# Recognition of a Bacillales exonuclease domain-containing protein by a minibinder

Target, an exonuclease domain-containing protein from Bacillales: MNYIIFDLEATCWENDRTKQNEIIEIGAVKLNENLAVIGEFQTFIKPKLNPILSDFCKKLTSISQKEVDQAPSFGEAISHFQNWIGSEYHLCSWGFYDKKQLKIKYSSKYLIG

Starting minibinder: DDDDDDDDGTEAGREARLARKRRARFDYKVRAIRSGIAEVIRNVPPPRAEIEEAERRPDDLNILAMWNADGEYVAFAPLPPQ

This is the structural model for those sequences.
Amino acid sequence: MNYIIFDLEATCWENDRTKQNEIIEIGAVKLNENLAVIGEFQTFIKPKLNPILSDFCKKLTSISQKEVDQAPSFGEAISHFQNWIGSEYHLCSWGFYDKKQLKIKYSSKYLIG
Amino acid sequence: DDDDDDDDGTEAGREARLARKRRARFDYKVRAIRSGIAEVIRNVPPPRAEIEEAERRPDDLNILAMWNADGEYVAFAPLPPQ
């Protein structure tokens, strides 16, 4: 049983509820059953609906416009992440937000069930 | 902060500094969560009712959430405040 620790960043706006949050970074570490690090994964993701990051988002996440402009699409990034995760794993996150975001954004196929 | 912090004021230097800040935040979360996993491995998983109650709490809770490939939560542990 491996443990996948992961963290997401998403687009955000200070005072605009009309914009949909989109995942723009995945960072993850894979631990074996002895909790030793056996792998690391990172990708930026190019947002589709709102491709220009707000100043608020850039300040909060420390992610640049250049980094997302050069990044793969969400579908490509999730496929790469799923392949890297492998089999026989538990996913681990800080809080409940990240699981909910993956489920909502990956509507055609759920990464975690 | 005045030494190499701006790396001669170039765009590449600023990007490198921001990348280091993002990495440091990520590394902290990984260490905290790894300690939480160690705690979970030593303990019996909580009852389903306790898991469902935790889900009704605010999304900004400092809690390790662990789930299996089927999307079912299997464990929780407290995390330090960020």

All structures and binding outcomes described here were computed, not measured.

## L to F at position 18, R to F at 34, L to E at 64, A to L at 69

This mutant was a far poorer predicted binder than the starting design, which remained the incumbent. In that design, binder L18 lay against target S62, L64 against target C92 and A69 against target Y89. Binder R34 rested on target L31 and L35 and hydrogen-bonded to the L35 backbone.

The mutant could not be placed reliably on the target, so its contacts were unknown. A carboxylate at the nonpolar site of L64 was one plausible cost, but the four swaps could not be separated.

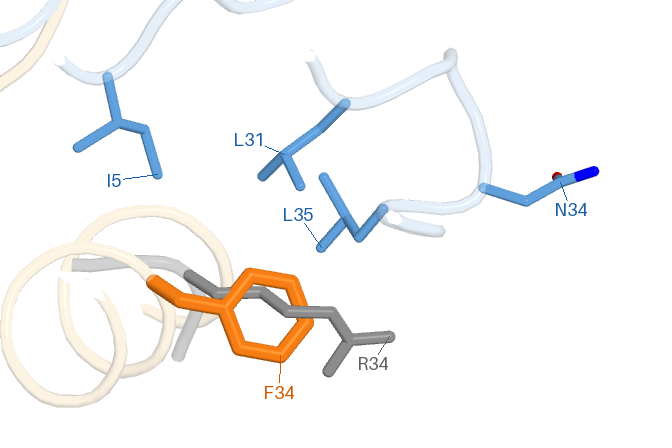
R to F at position 34 near target I5, L31 and L35, with the old side chain in gray, the new one in orange and target residues in blue. These views use one predicted model apiece and draw its polar contacts as dashes; a bond that most other predictions lack is treated as absent in the text.

## A to W at position 32, L to Y at 79

The modelled interaction got much weaker, and the pair was discarded. Binder A32, in the first helix, and L79, in a loop, had both touched target W94. W32 still did, but Y79 found no lasting partner, and binder Y28 and K29 lost their hold on W94. New contacts from binder E55 to target K100 did not compensate. The larger rings may have crowded the group of side chains that shared the target's indole.

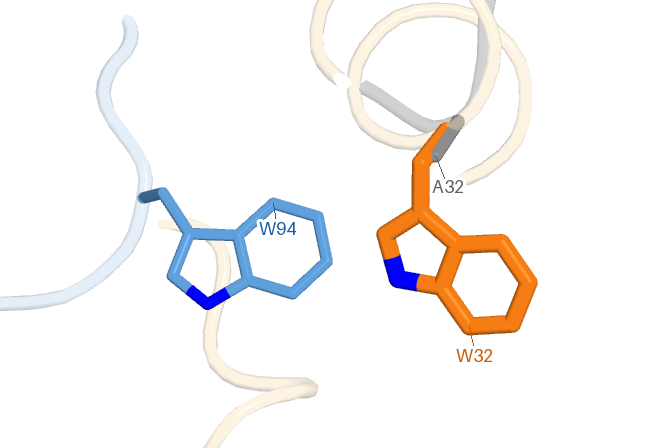
A to W at position 32, shown with target W94.

## A to Q at position 69, F to V at 76

These swaps were computed to be favorable, and the mutant became the incumbent. In its binder loop, A69 had simply leaned on target Y89. Q69 kept that contact and added hydrogen bonds to the backbone of target E88 and Y89. On the binder's second strand, V76 touched target F96 as the phenylalanine had. An amide reaching exposed backbone groups was the likelier source of the gain, though neither swap was tested alone.

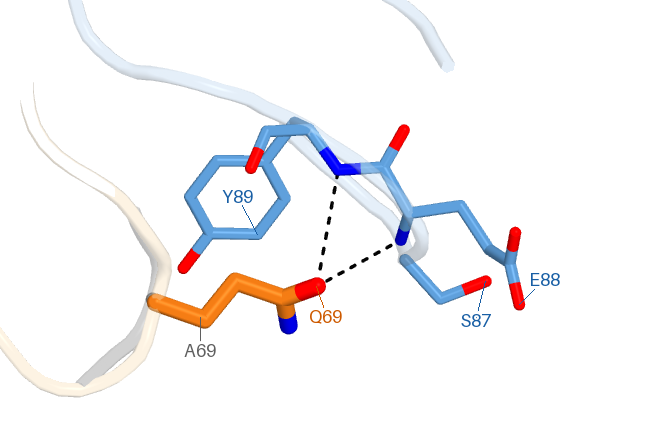
A to Q at position 69, beside target S87, E88 and Y89.

## V to F at position 44, W to Y at 67

The pair was predicted to be deleterious and was not kept. Binder position 44 had no stable contact with the target before or after. On the binder's first strand, Y67 preserved the backbone pairing with target L91 and the packing on F6, L91 and K99, but lacked the tryptophan's contact with S93. Binder K29 also stopped packing against target D7. The smaller ring may have covered less surface here, although F44 could instead have disturbed the binder's own fold.

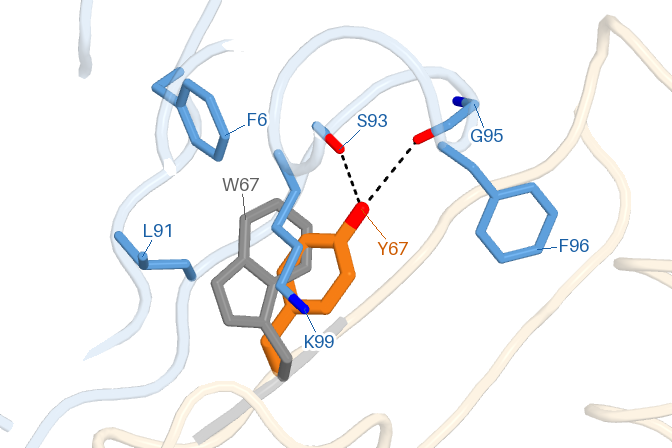
W to Y at position 67, among target F6, L91, S93 and K99.

## I to L at position 41, L to A at 61, W to Y at 67, Y to V at 73

The result was a better predicted binder, and all four swaps passed into the new incumbent. Binder L41 sat on target Y3 and L35 as the isoleucine had. The other three positions gave up contacts: A61 lost a backbone hydrogen bond to target W94, Y67 held target L91 and K99 but not F6 or S93, and V73 kept target F96 but not K99.

The gain appeared elsewhere, as binder D59 formed backbone hydrogen bonds with target F96 and Y97 and packed on Y97. Smaller side chains may have let this loop settle against the target. Since Y67 had also been part of the preceding, poorer mutant, its value could not be judged apart from its companions.

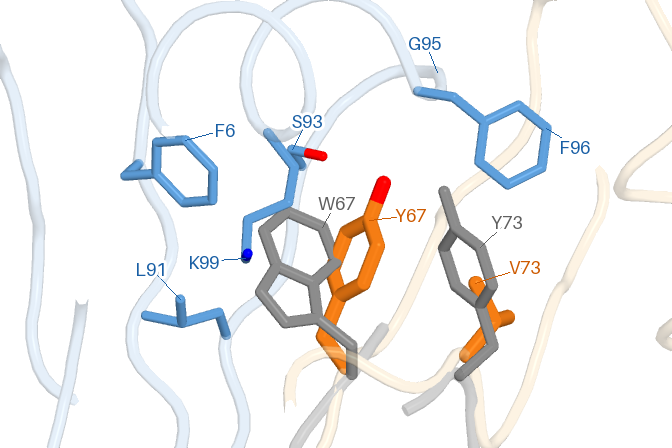
W to Y at position 67 and Y to V at 73, with target L91, S93, F96 and K99.

## D to N at position 2, R to H at 34, A to H at 38, L to R at 64

This combination was computed to be strongly unfavorable, and the incumbent stood. Binder position 2 remained away from the target. H34 kept the arginine's contacts and added target I5, while H38 pressed on target L35, which the alanine had only grazed.

The losses lay along the target's strand and the turn beyond it. Binder R64 no longer packed on target C92, binder I37 lost C92 too, and D59 lost its backbone bonds to target F96 and Y97. Both charges tried at 64 had now appeared in much poorer mutants, suggesting that the site needed a nonpolar residue.

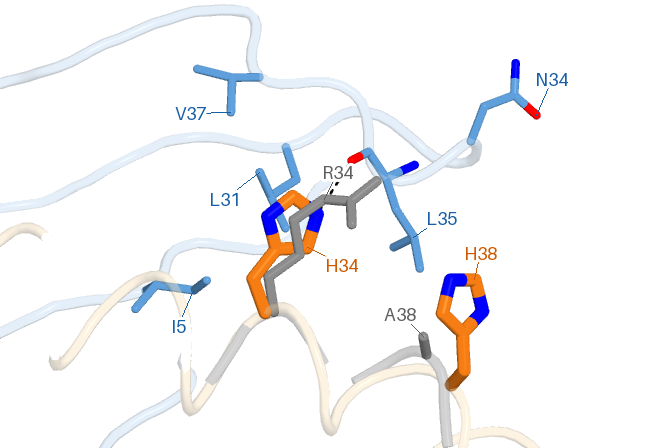
R to H at position 34 and A to H at 38, near target I5, L31 and L35.

## L to R at position 18, R to K at 34

These first-helix swaps were predicted to be neutral, leaving the incumbent in place. Binder R18 touched target S62 as the leucine had. K34 reproduced the arginine's packing on target L31 and L35 and its bond to the L35 backbone, as might be expected of another long chain ending in a hydrogen-bond donor. Binder I63 slipped off target F96 at no evident cost.

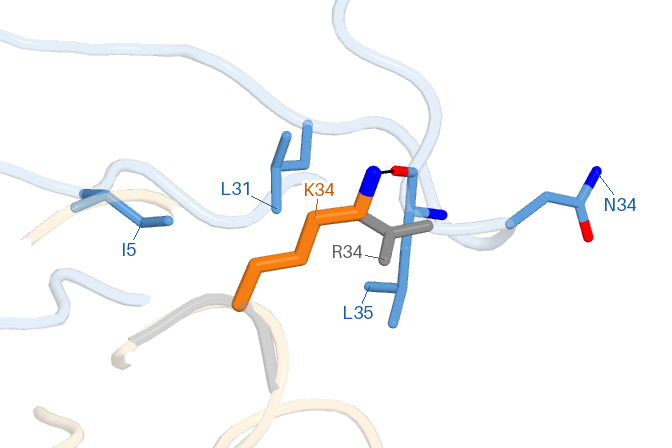
R to K at position 34, with target L31 and L35.

## L to M at position 18, A to R at 54, N to D at 62, A to I at 65

Here the modelled interaction got weaker, and nothing was carried forward. Binder M18 still met target S62, R54 stayed marginal to target F96, and D62 kept the asparagine's hydrogen bond and packing with target W94. I65 retained the backbone pairing with target S93 and touched G95 as well as F96, while binder V73 lost F96. A branched side chain may have fitted this strand position less well than alanine, but the contacts gave no clear cause.

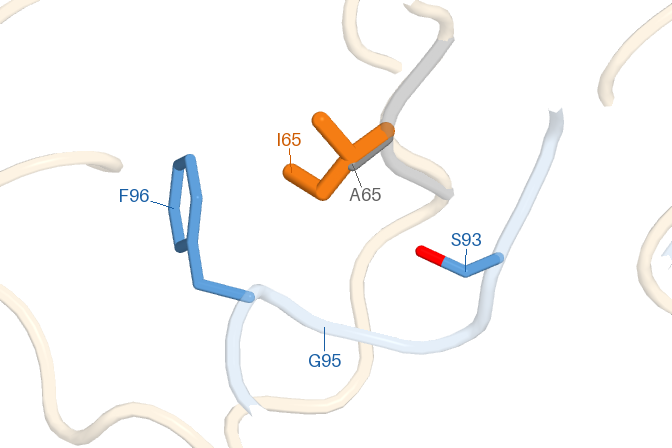
A to I at position 65, against target S93, G95 and F96.

## A to V at position 54, E to Q at 55

Predicted binding was essentially unchanged, so the incumbent stayed. Both positions lay in the binder's second helix. V54 only brushed target F96, like the alanine, and Q55 packed on it like the glutamate, which suggested that this contact did not need a charge. Binder I63 and V73 both lost F96 without an apparent penalty.

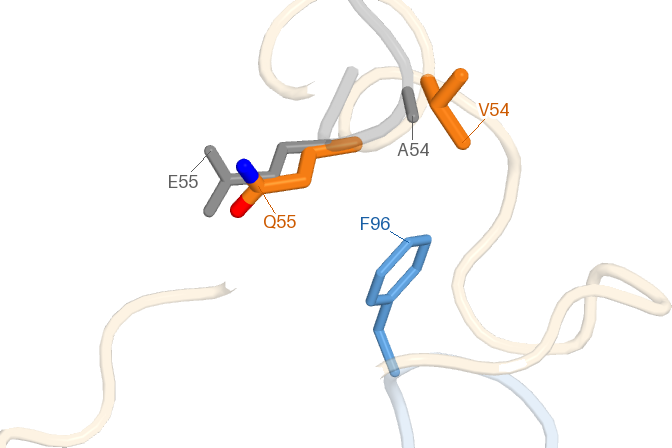
E to Q at position 55 and A to V at 54, beside target F96.

## P to A at position 58, Y to F at 67

A poorer predicted binder resulted, and it was set aside. Binder position 58 was at the fringe of target F96 with either residue. F67 kept the tyrosine's contacts with target L91 and K99 and added F96. However, binder D59 lost its backbone bond to target F96 and its packing on Y97 and K100. Removing the adjacent proline may have loosened that loop, though an effect of the missing hydroxyl at 67 could not be excluded.

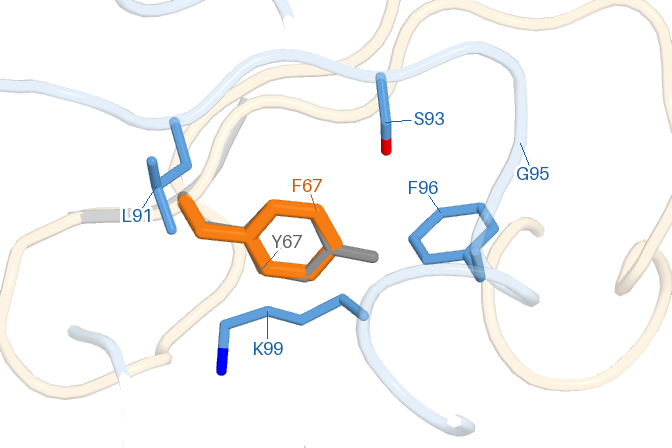
Y to F at position 67, with target L91, F96 and K99.

## V to G at position 44, A to V at 54, N to P at 62, V to L at 73

Together these swaps were computed to make little difference, and none was adopted. Binder G44 stayed off the target, V54 remained peripheral, and L73 took over the valine's contact with target F96. P62 packed on target W94 but could not supply the asparagine's hydrogen bond, so that bond seemed dispensable in this setting. Binder K29 also lost its packing on target W94, and E55 its packing on F96.

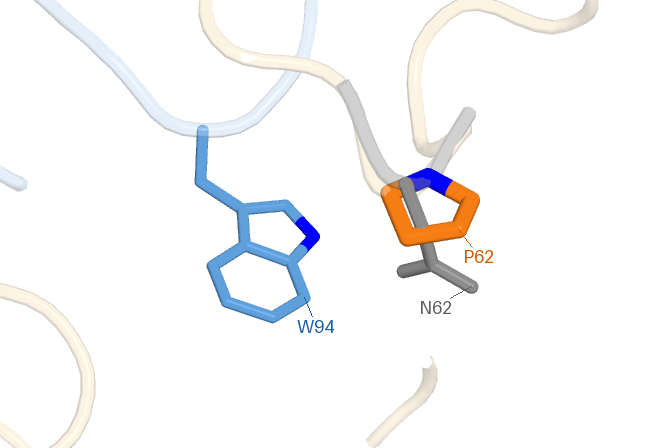
N to P at position 62, next to target W94.

## L to W at position 18, R to I at 34

The modelled interaction got neither stronger nor weaker, and the incumbent was retained. Binder W18 spread beyond target S62 to K58, I63 and S64. I34 touched only target L31, giving up both the packing and the hydrogen bond at L35. Either a gain at one site offset a loss at the other, or neither mattered much.

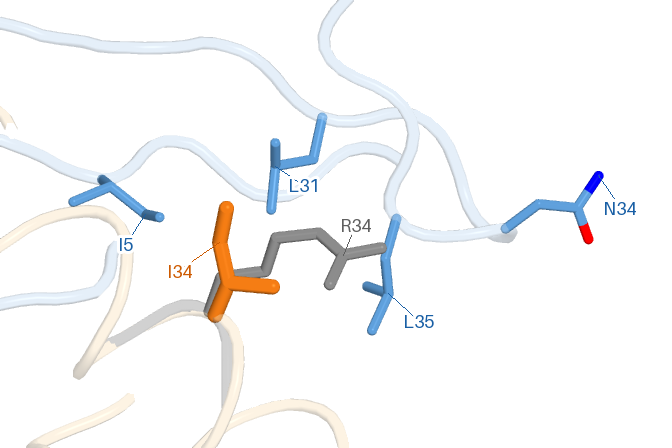
R to I at position 34, near target L31 and L35.

## R to I at position 22, D to A at 59

Both swaps together were predicted to be deleterious and were dropped. From the first helix, binder R22 had packed on target F44 and S62, hydrogen-bonded to the S62 backbone and formed a salt bridge with E67. I22 merely touched target T61, and nearby binder R25 lost its bonds to target T61 and S62.

Binder A59 kept the packing on target Y97 but lost the backbone bonds to F96 and Y97 and the salt bridge with K100. Each swap removed a charge that had faced an opposite one, so either could have accounted for the decline.

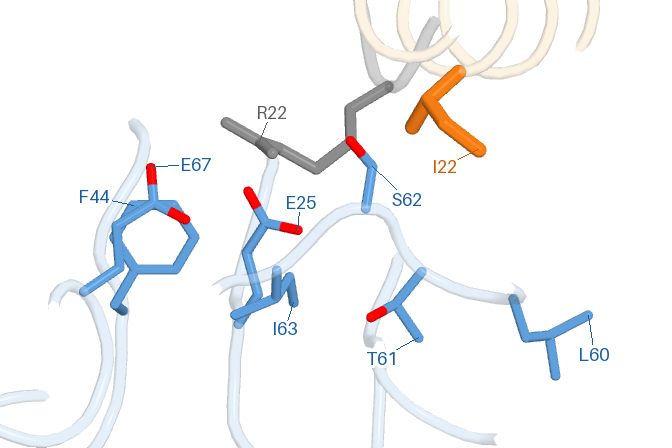
R to I at position 22, among target F44, T61, S62 and E67.

## D to V at position 59, A to E at 61, Y to W at 67, V to F at 76

This set was computed to be unfavorable, and the incumbent held. Binder V59, like the alanine before it, kept only the packing on target Y97. E61 hardly reached target W94 and G95. Restoring W67 added a contact with target F96, and restoring F76 brought only a glancing one. The recurring loss of the backbone bonds and salt bridge at 59 was the most plausible explanation.

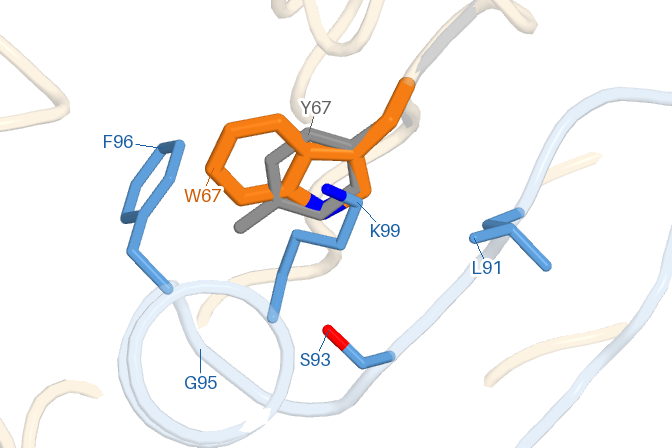
Y to W at position 67, beside target L91, F96 and K99.

## V to P at position 44, V to T at 76

The mutant was about as good a predicted binder as the incumbent and did not replace it. Neither binder position made a persistent contact with the target, before or after. Position 76 had lost touch with target F96 in the incumbent, which probably explained why a polar residue of valine's shape was tolerated.

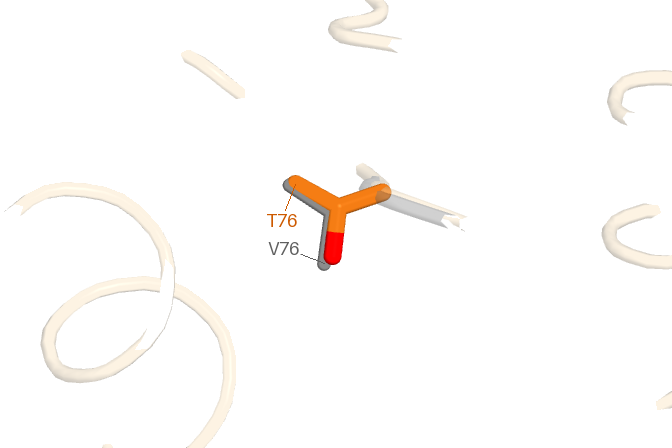
V to T at position 76, with no target residue near enough to be drawn.

## L to F at position 18, F to L at 26, L to R at 41, A to D at 65

The modelled interaction weakened sharply, and the mutant was rejected. Binder F18 still touched target S62. In the first helix, F26 had covered target D7, G27, A28 and V29, whereas L26 scarcely reached D7 and G27. R41 exchanged packing on target Y3 and L35 for a hydrogen bond to the E33 backbone.

Binder D65 kept its pairing with target S93, but bonded to the F96 backbone instead of packing on that residue. Nonpolar contact was thus lost at several sites, and the new hydrogen bonds apparently could not repay it.

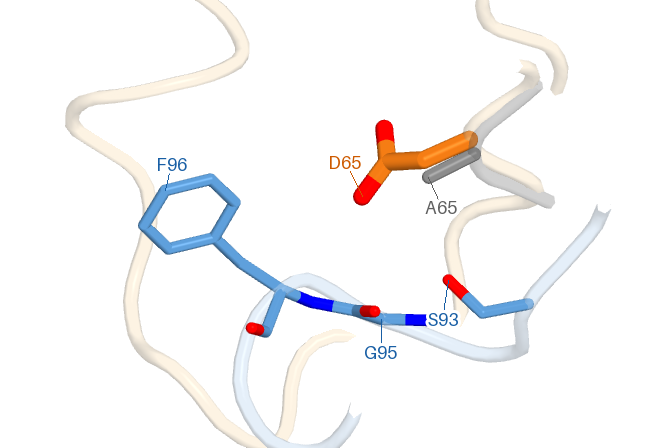
A to D at position 65, with target S93, G95 and F96.

## D to A at position 1, I to L at 33

These swaps were predicted to be neutral and were not retained. The binder's first residue stayed clear of the target. In the first helix, L33 packed on target I5, S93 and W94 just as the isoleucine had, suggesting that nonpolar bulk mattered more than the position of the branch.

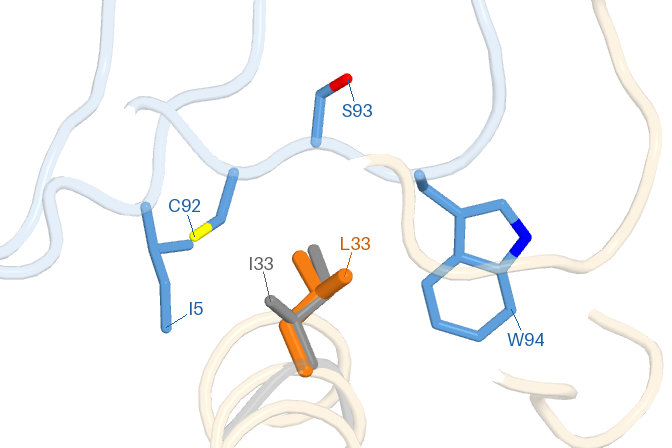
I to L at position 33, against target I5, S93 and W94.

## L to A at position 18, Q to R at 69, V to L at 74, L to F at 79

This was a much poorer predicted binder than the incumbent, which stayed. Binder A18 almost lost target S62, while L74 gained packing on target H90. R69 still lay on target Y89, but traded the glutamine's backbone bonds to E88 and Y89 for bonding to the S87 backbone.

Binder F79 kept contact with target W94, yet Q82 lost it, and D59 again lost its backbone bonds to target F96 and Y97. New contacts from binder I33 and Y67 did not compensate. Both aromatics tried at 79 accompanied large declines, hinting at limited room around W94.

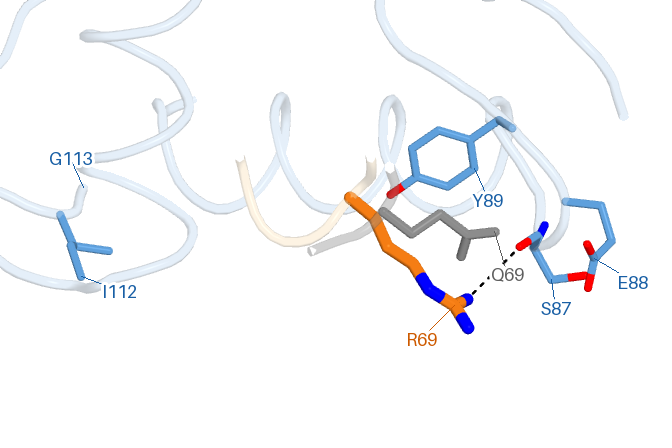
Q to R at position 69, near target S87, E88 and Y89.

## The resulting design

The best design overall was the last incumbent: DDDDDDDDGTEAGREARLARKRRARFDYKVRAIRSGIAEVLRNVPPPRAEIEEAERRPDDANILAMYNQDGEVVAVAPLPPQ

It carried I to L at position 41, L to A at 61, W to Y at 67, A to Q at 69, Y to V at 73 and F to V at 76. It was a far better predicted binder than the start, and its interface was modelled with confidence.

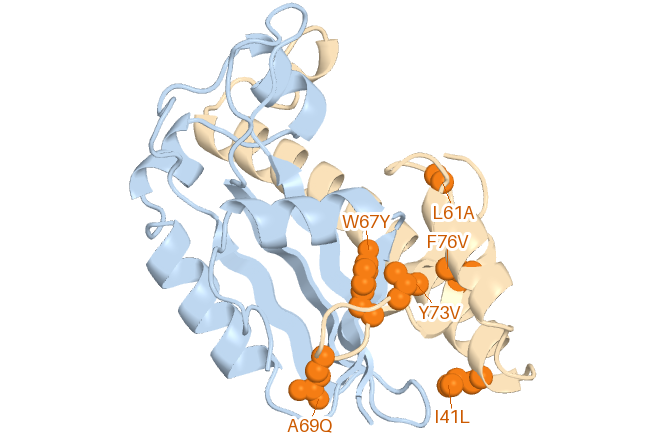
The whole final complex, with the target in pale blue, the binder in pale orange and side chains that differ from the start as orange spheres.

## What the target wants from a binder

The predictions favored a helix presenting nonpolar side chains to the target's strands: F at binder position 26, V at 30, I or L at 33 and 41, and I at 37. Alongside it, binder residues 63, 65 and 67 paired through their backbones with target G95, S93 and L91. This strand fared best with L at 64, A at 65 and, among the later designs, Y at 67. Around target W94, the models preferred the modest bulk of A32 and L79.

The favored polar residues had specific partners. Binder R22 met target S62 and E67, Q69 met the backbone of target E88 and Y89, and D59, beside P58, met target F96, Y97 and K100. Every mutant that lost backbone bonding at 59 was a poorer predicted binder. Binder position 18 tolerated R or W, and 34 tolerated K or I.

The predictions argued against charges at 41, 64 and 65, a smaller residue at 26, aromatics at 32 and 79, and nonpolar replacements at 22 and 59. Because every mutant combined swaps, these preferences were inferences rather than isolated effects.